Side-chain changes in a minibinder against ribosomal protein uL24

The target was archaeal uL24, a protein of the large ribosomal subunit.

Target sequence: MKSKKPKKQRKSQAKKPLHQRKRLVSAHLSKELMESLKRRSIPVRKGDSVKIMRGSFKGKSGKVVKVDLRKASVYIEKITRKKTDGSEVLVPINASNLLVTALDKSDERRLKGTR

Starting minibinder, 94 residues: RRVRLRLRSSSGRVVERSVPFEELRRGRLLSMLFDIYEEMSEGMEAFDFRVLDRLYDRAEAKAKEMLRRGEPSATITIPLPNGEEYVTLRIEIQ

Modelled complex:
């Protein structure tokens, strides 16, 4: 007896654009940024300010410290957990759970191709 | 004139906002839909951008249709990812 819907568990496509997932980690823009930039999401970069919208850290905000393209994860300043020895490590947060509230201003060119 | 946006969950929770009619005409409901869905999701324990994006797309399309056809109201139903629950958006010109 297989799962009730085994066909839904299969890929419907012969090929996935895996390189796009590994090269881009995008998060939804705040409503102010959506209206200003005329887009709903943007690839996240170090220095962006984000708010966590789901999970254990829901409601917390901070600046992006690091982006992990392989896991589509983002590390955020002060968003940590304690290890058993008492030290703190940054927690990877999935970009799908993040809201970008401010863009890092050091690279204004990141938006020139979006017209 | 004003437009009422009412979002109702399958569990009965309702969040409602009003915007100037000009926002419907210009297709600029996104900010209010964000606010409505965010408030709704506080009672649902799971904010999900896929639902919000679908709300955006469906509401924008329906608003254009309402204006083109002169319809005073419209209803949009969007299933939640769990497949058992849904949200219903009513757009009403007053």
């Amino acid at each position: 007896m297989k799962s009730k819907k085994p066909k839904k568990q299969r890929k419907s496509q012969a090929k996935k654009p895996l390189h796009q997932r590994k090269r881009l980690v995008s998060a939804h823009l705040s409503k102010e940024l959506m209206e200003s930039l005329k887009r709903r999401s943007i690839p996240v970069r170090k220095g962006d300010s984000v708010k966590i919208m789901r999970g254990s850290f829901k409601g917390k905000s901070g600046k992006v410290v690091k982006v992990d393209l392989r896991k589509a994860s983002v590390y955020i300043e002060k968003i940590t957990r304690k290890k058993t020895d008492g030290s703190e490590v940054l927690v990877p947060i999935n970009a799908s759970n993040l809201l970008v509230t401010a863009l890092d201003k050091s690279d204004e060119r990141r938006l020139k191709g979006t017209r | 004139r004003r437009v009422r946006l009412r979002l109702r969950s399958s569990s009965g929770r309702v969040v409602e906002r009003s915007v100037p009619f000009e926002e419907l005409r210009r297709g600029r409901l996104l900010s209010m839909l964000f606010d409505i869905y965010e408030e709704m999701s506080e009672g649902m324990e799971a904010f999900d951008f896929r639902v919000l994006d679908r709300l955006y797309d469906r509401a924008e399309a329906k608003a254009k249709e309402m204006l083109r056809r002169g319809e005073p109201s419209a209803t949009i139903t969007i299933p939640l990812p769990n497949g058992e629950e849904y949200v219903t958006l009513r757009i009403e010109i007053q």

The site on the target comprised strand residues H28, L29, L98 and L99, helical residues K31, M34 and E35, and loop residues S30, R40, M53, R54, K58 and S96. The binder faced it with its second and third helices and the loop between them. All structures and outcomes here were computed, not measured, and real binding may differ.

With L30→K in the binder's second helix, predicted binding stayed about level. Leucine had no steady contact, whereas lysine lay against target M34. Two hydrogen bonds appeared elsewhere, but binder D48 lost its salt bridge to target R54. The starting design was kept.

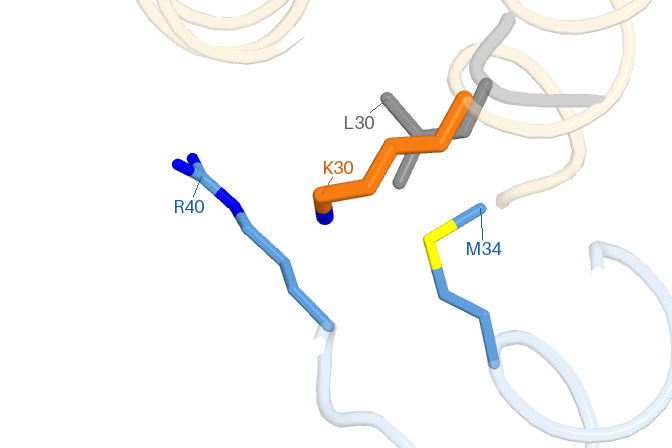
L30→K with target M34 and R40, showing the old side chain in gray, the new in orange and target residues in blue. Dashes in these pictures mark polar contacts in a single prediction; the text counts only contacts that most of the models share.

With A46→D in the binder's loop, predicted binding was stronger than for the starting design. Alanine had no steady partner, while aspartate grazed target R54 and K58, whose positive charges probably suited a carboxylate. Binder S31 also gained a hydrogen bond to target E35. The change was carried forward.

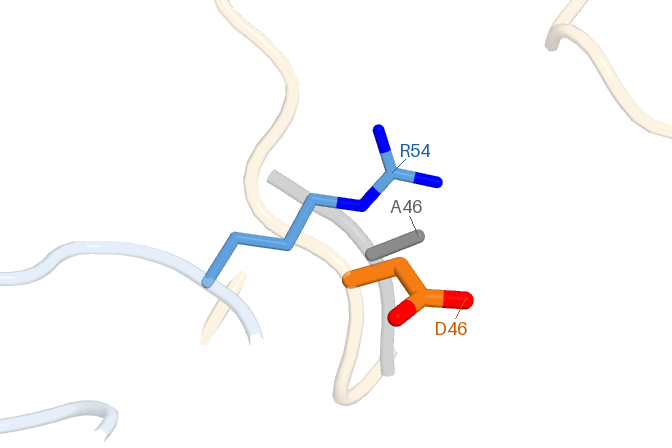
A46→D with target R54.

Upon E38→M in the second helix, the complex was predicted to form more readily. Glutamate had only brushed target K51 and M53, but methionine settled against M53, and binder F34 gained contacts with target H28, S30 and M34. Better nonpolar packing apparently outweighed the loss of the salt bridge from binder D48 to target R54. This mutant became the best design so far.

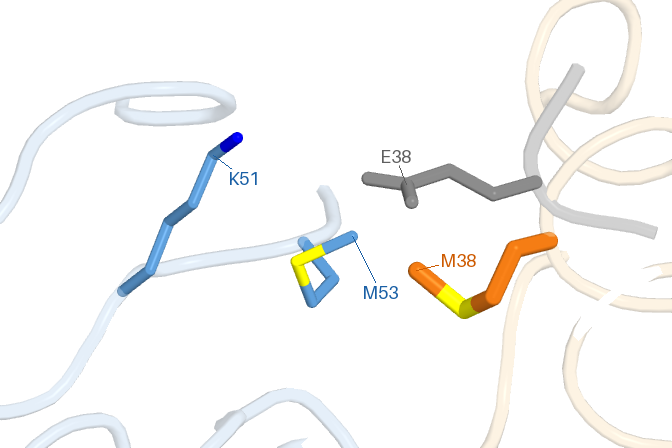
E38→M with target K51 and M53.

The model suggested that S41→E, also in the second helix, greatly loosened binding. Both side chains made only glancing contact with target K58, so the contacts did not explain the loss. Serine stayed.

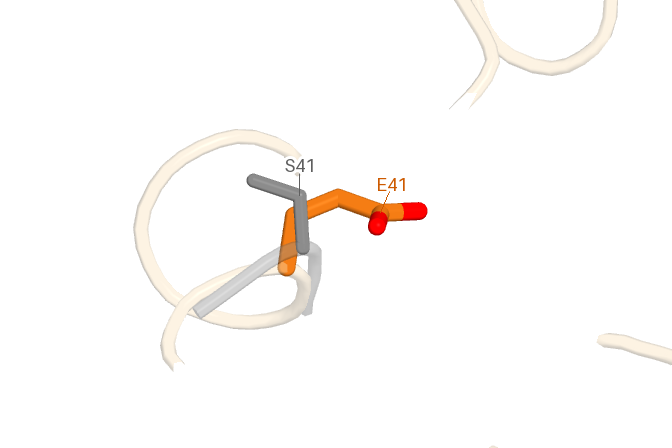
S41→E, with no target residue near enough to draw.

When F34→H was made in the second helix, predicted binding fell sharply. Phenylalanine had rested against target H28, S30, K31, M34 and L99. Histidine hydrogen-bonded to the backbone of target L29 but lost H28 and L99, and some contacts with target M53 and S96 disappeared elsewhere. The polar ring seemed a poor substitute and was rejected.

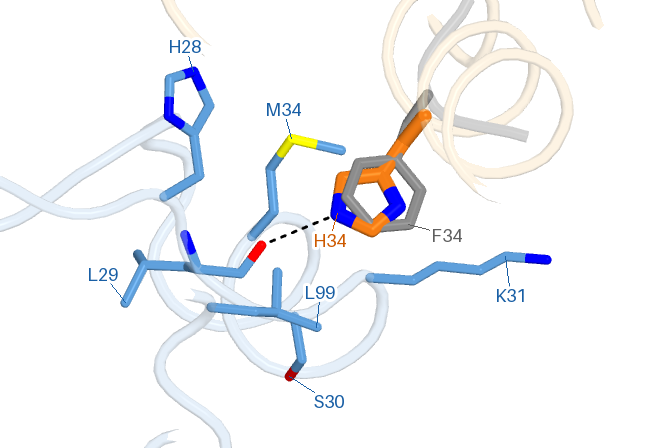
F34→H with target H28, L29, S30, K31, M34 and L99.

With R50→W in the third helix, predicted binding was far weaker than for the best design so far. Arginine had leaned on target S96, while tryptophan found no steady partner, perhaps because its rigid ring could not follow the same path. A new salt bridge from binder D53 to target R40 did not compensate, and arginine stayed.

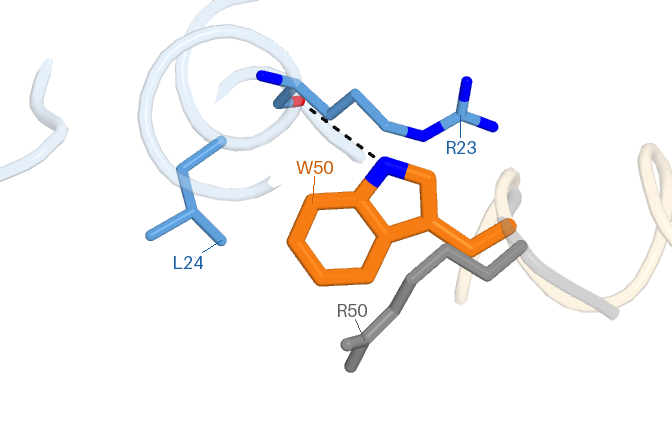
R50→W with target R23 and L24, the old binder overlaid on the new pose.

Upon F34→L + E45→Q + L52→I + D57→N, the complex was predicted to form far less readily. The original residues had supplied the phenyl ring's packing, a backbone hydrogen bond to target R54, contact with target H28 and a salt bridge to target R40, respectively. The mutant could not be placed reliably and was dropped, with no single change identifiable as the cause.

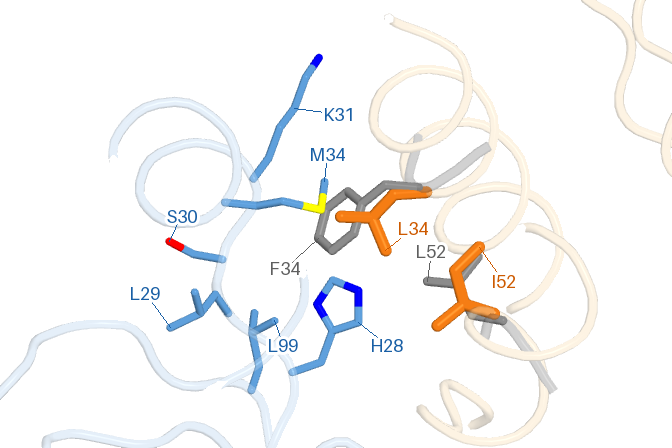
F34→L and L52→I overlaid on the earlier pose, with target residues including H28, M34 and L99.

The model suggested that F34→G greatly loosened binding. Glycine removed the ring that had reached from the target's strands to its helix, and no dependable arrangement emerged. It may also have destabilized the binder's own helix. The change was discarded.

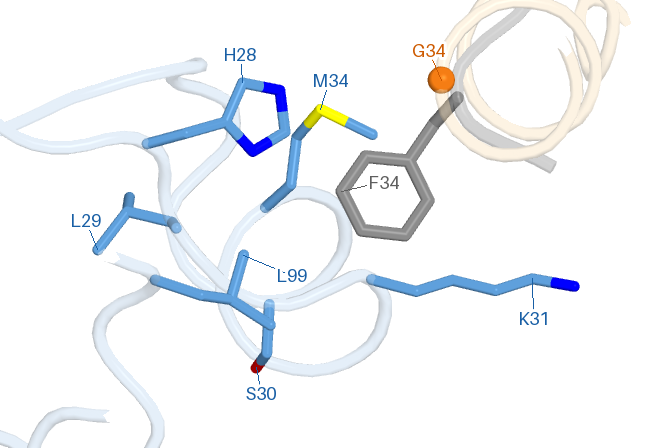
F34→G with target residues including H28, K31, M34 and L99.

When F34→L was made alone, predicted binding went down. Leucine still met target H28, K31 and M34 but lost S30 and L99. A smaller hydrophobic side chain apparently did only part of the ring's work, so phenylalanine stayed.

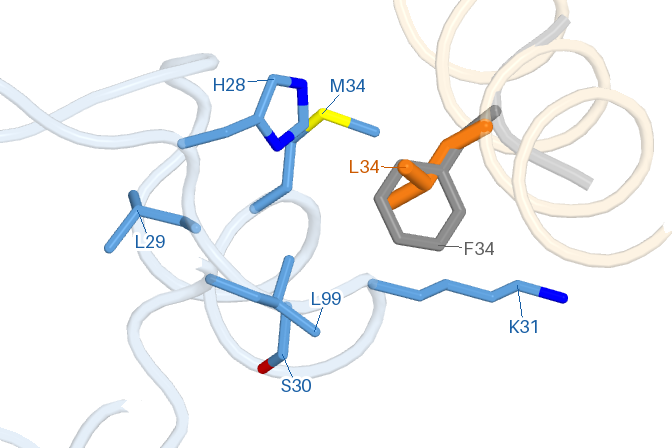
F34→L with target H28, L29, S30, K31, M34 and L99.

With F47→Y + D48→Q + F49→N + D57→Y in place, predicted binding was far weaker. Binder F47 had touched target M53, while binder D48 and D57 had bonded to target S96 and R40. Binder F49 had nestled among target H28, M53, S96, L98 and L99. Losing that hydrophobic anchor was a plausible cause, but the changes were not separated and the mutant's position was uncertain. None was kept.

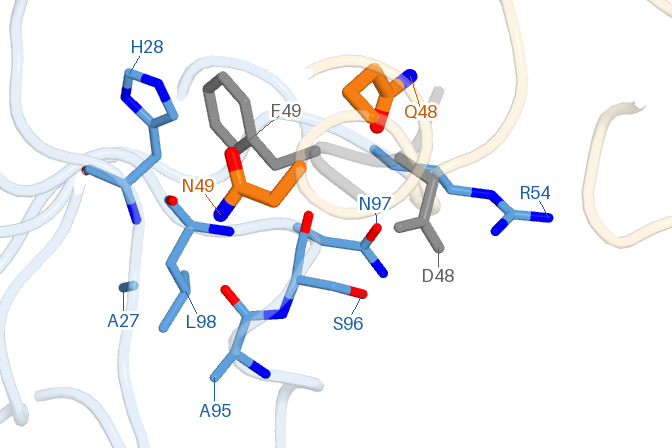
F49→N and D48→Q overlaid on the earlier pose, with target residues including H28, R54, S96 and L98.

Upon F49→Y in the third helix, the complex was expected to form much less readily. Tyrosine still touched target H28 and S96 but lost M53, L98 and L99, along with the backbone hydrogen bond to S96. This nonpolar patch probably had neither room nor a partner for the added hydroxyl. Phenylalanine was retained.

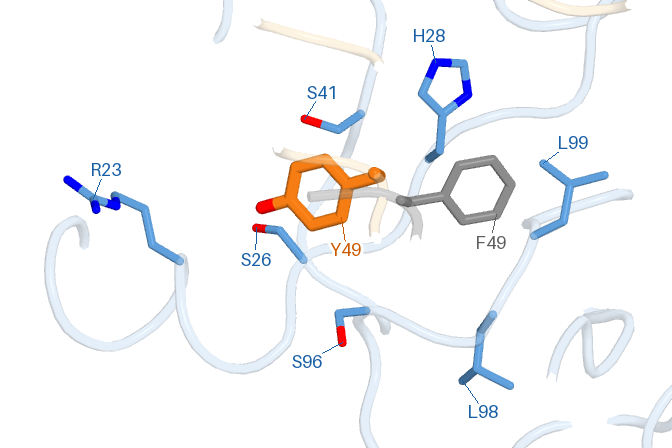
F49→Y with target residues including H28, S96, L98 and L99.

The model indicated that F34→R loosened binding severely. The mutant had no trustworthy placement and was set aside. A flexible, positive side chain presumably fitted badly where the ring had met hydrophobic target M34 and L99, beside positive target K31.

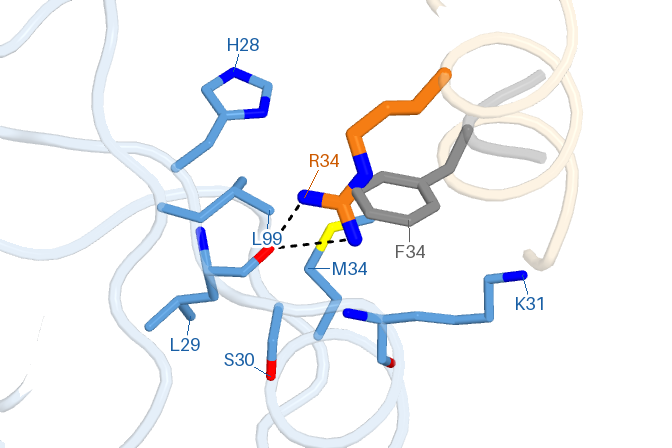
F34→R with target residues including K31, M34 and L99.

When S31→Y + F34→Y + E42→Q + F47→Q were made together, predicted binding dropped steeply. Binder S31 had hydrogen-bonded to target E35, binder E42 had skimmed target K58, and both phenylalanines had provided nonpolar packing. The complex could not be modeled with confidence, nor the loss assigned to one change. All were discarded.

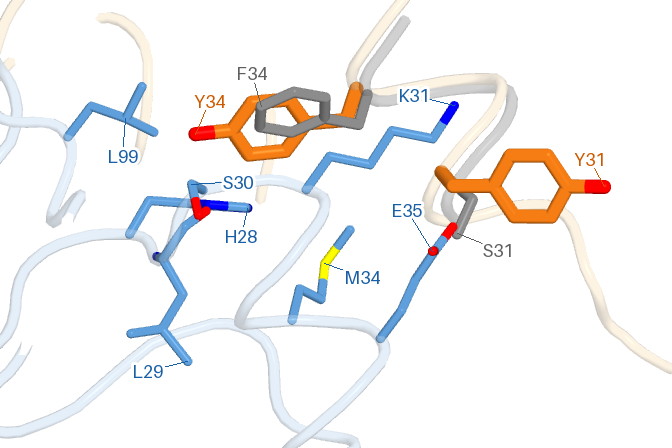
F34→Y and S31→Y overlaid on the earlier pose, with target residues including K31, M34, E35 and L99.

With F34→S in place, predicted binding was much weaker. Of the ring's broad contact, only a faint touch on target M34 remained, and the binder's loop lost bonds to target R54 and S96. Serine was probably too small and polar for this surface and was not adopted.

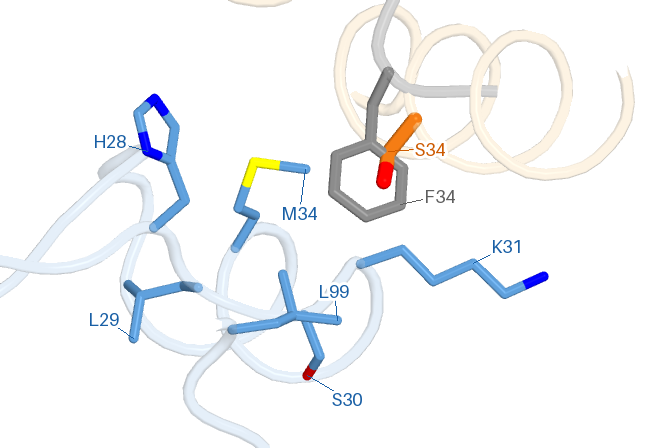
F34→S with target residues including H28, K31, M34 and L99.

Upon R50→Y, the complex was predicted to form less readily. Like tryptophan, tyrosine gave up the contact with target S96 while binder D53 paired with target R40. The penalty was smaller, but flexible arginine again seemed to fit better than a ring and was kept.

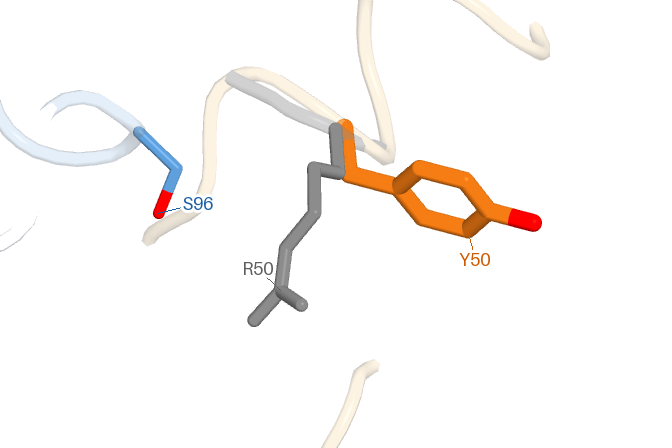
R50→Y with target S96.

The modeled complex suggested that D57→Y in the third helix left binding about unchanged. The salt bridge to target R40 vanished and tyrosine made no lasting contact, which implied that this ion pair contributed little. Aspartate stayed.

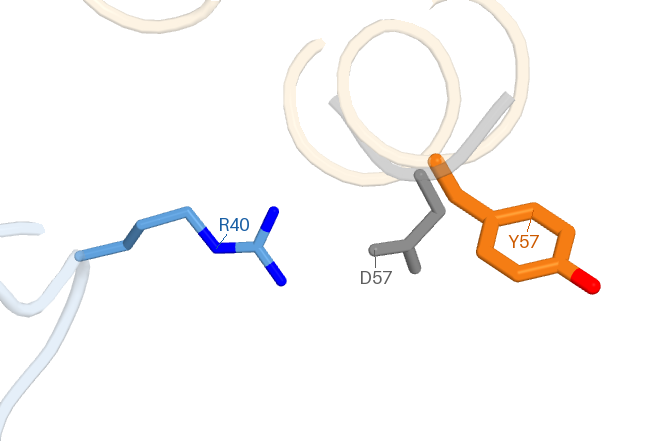
D57→Y with target R40.

When L30→W + D48→T + Y56→F + R58→E were made together, predicted binding went up. Leucine had only grazed target M34 and R40, whereas tryptophan lay across M34 and E35. Binder F56 exchanged tyrosine's contacts with target H28 for packing against target M34, still touching target R40. Binder T48 lost the hydrogen bond to target S96, and binder position 58 had no steady contact before or after. Elsewhere, binder R28 replaced S31 as the partner of target E35, binder D53 bonded to target H28, and binder F34 lost target H28 and L99. Fuller burial of target M34 may have helped, though no change was tested alone. All four were carried forward.

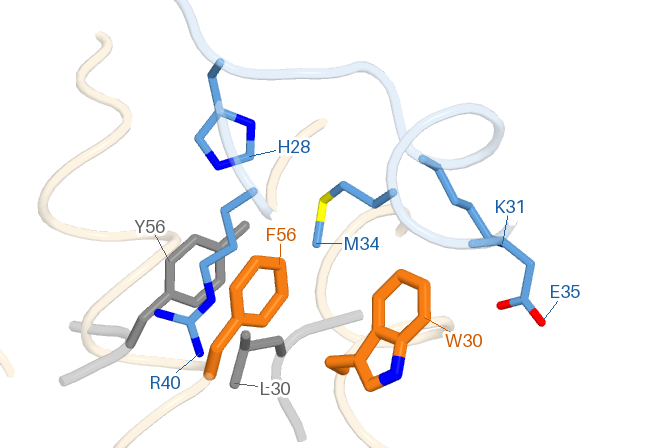
Y56→F and L30→W with target H28, K31, M34, E35 and R40.

With G43→E in the second helix, predicted binding was weaker than for the best design so far. Neither residue steadily touched the target, but binder W30 shifted its contacts, and binder F47 and F49 lost target M53 and L98, respectively. Glycine may have allowed a backbone shape that positioned the adjoining loop, and it was retained.

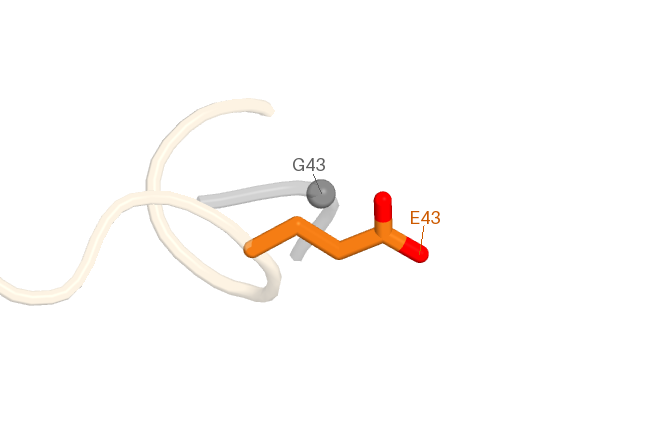
G43→E, with no target residue near enough to draw.

The best design overall carried L30→W + E38→M + A46→D + D48→T + Y56→F + R58→E. It was predicted to bind far better than the starting design, with a confidently modeled interface.

Final sequence: RRVRLRLRSSSGRVVERSVPFEELRRGRLWSMLFDIYMEMSEGMEDFTFRVLDRLFDEAEAKAKEMLRRGEPSATITIPLPNGEEYVTLRIEIQ

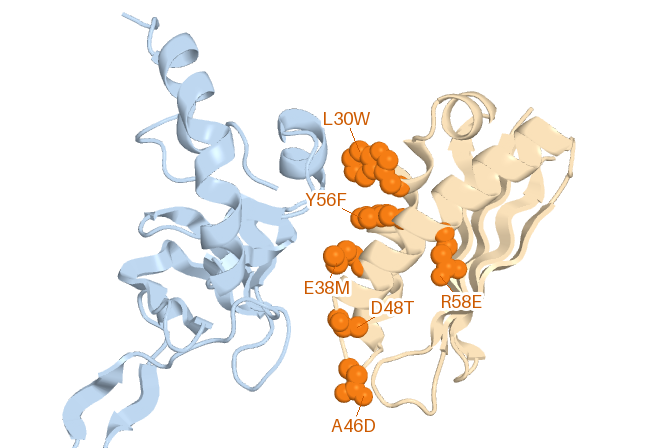
The final complex, with the target pale blue, the binder pale orange and side chains that differ from the start as orange spheres.

For this target, the predictions favored two phenylalanine anchors on the binder: F34 against target S30, K31 and M34, and F49 against target H28, M53, L98 and L99. Around them, binder W30 and F56 covered target M34, and binder F47 met target M53. Methionine was preferred to glutamate at binder position 38, although its contact did not persist in the final model. Complementary charges completed the interface, with binder D46, D35 and R28 pairing with target R54, K31 and E35, respectively, while the pair between binder D57 and target R40 appeared dispensable. On the binder, the predictions argued against smaller, polar or charged residues at 34, an added hydroxyl at 49, bulky aromatic rings at 50, and glutamate at 41 or 43.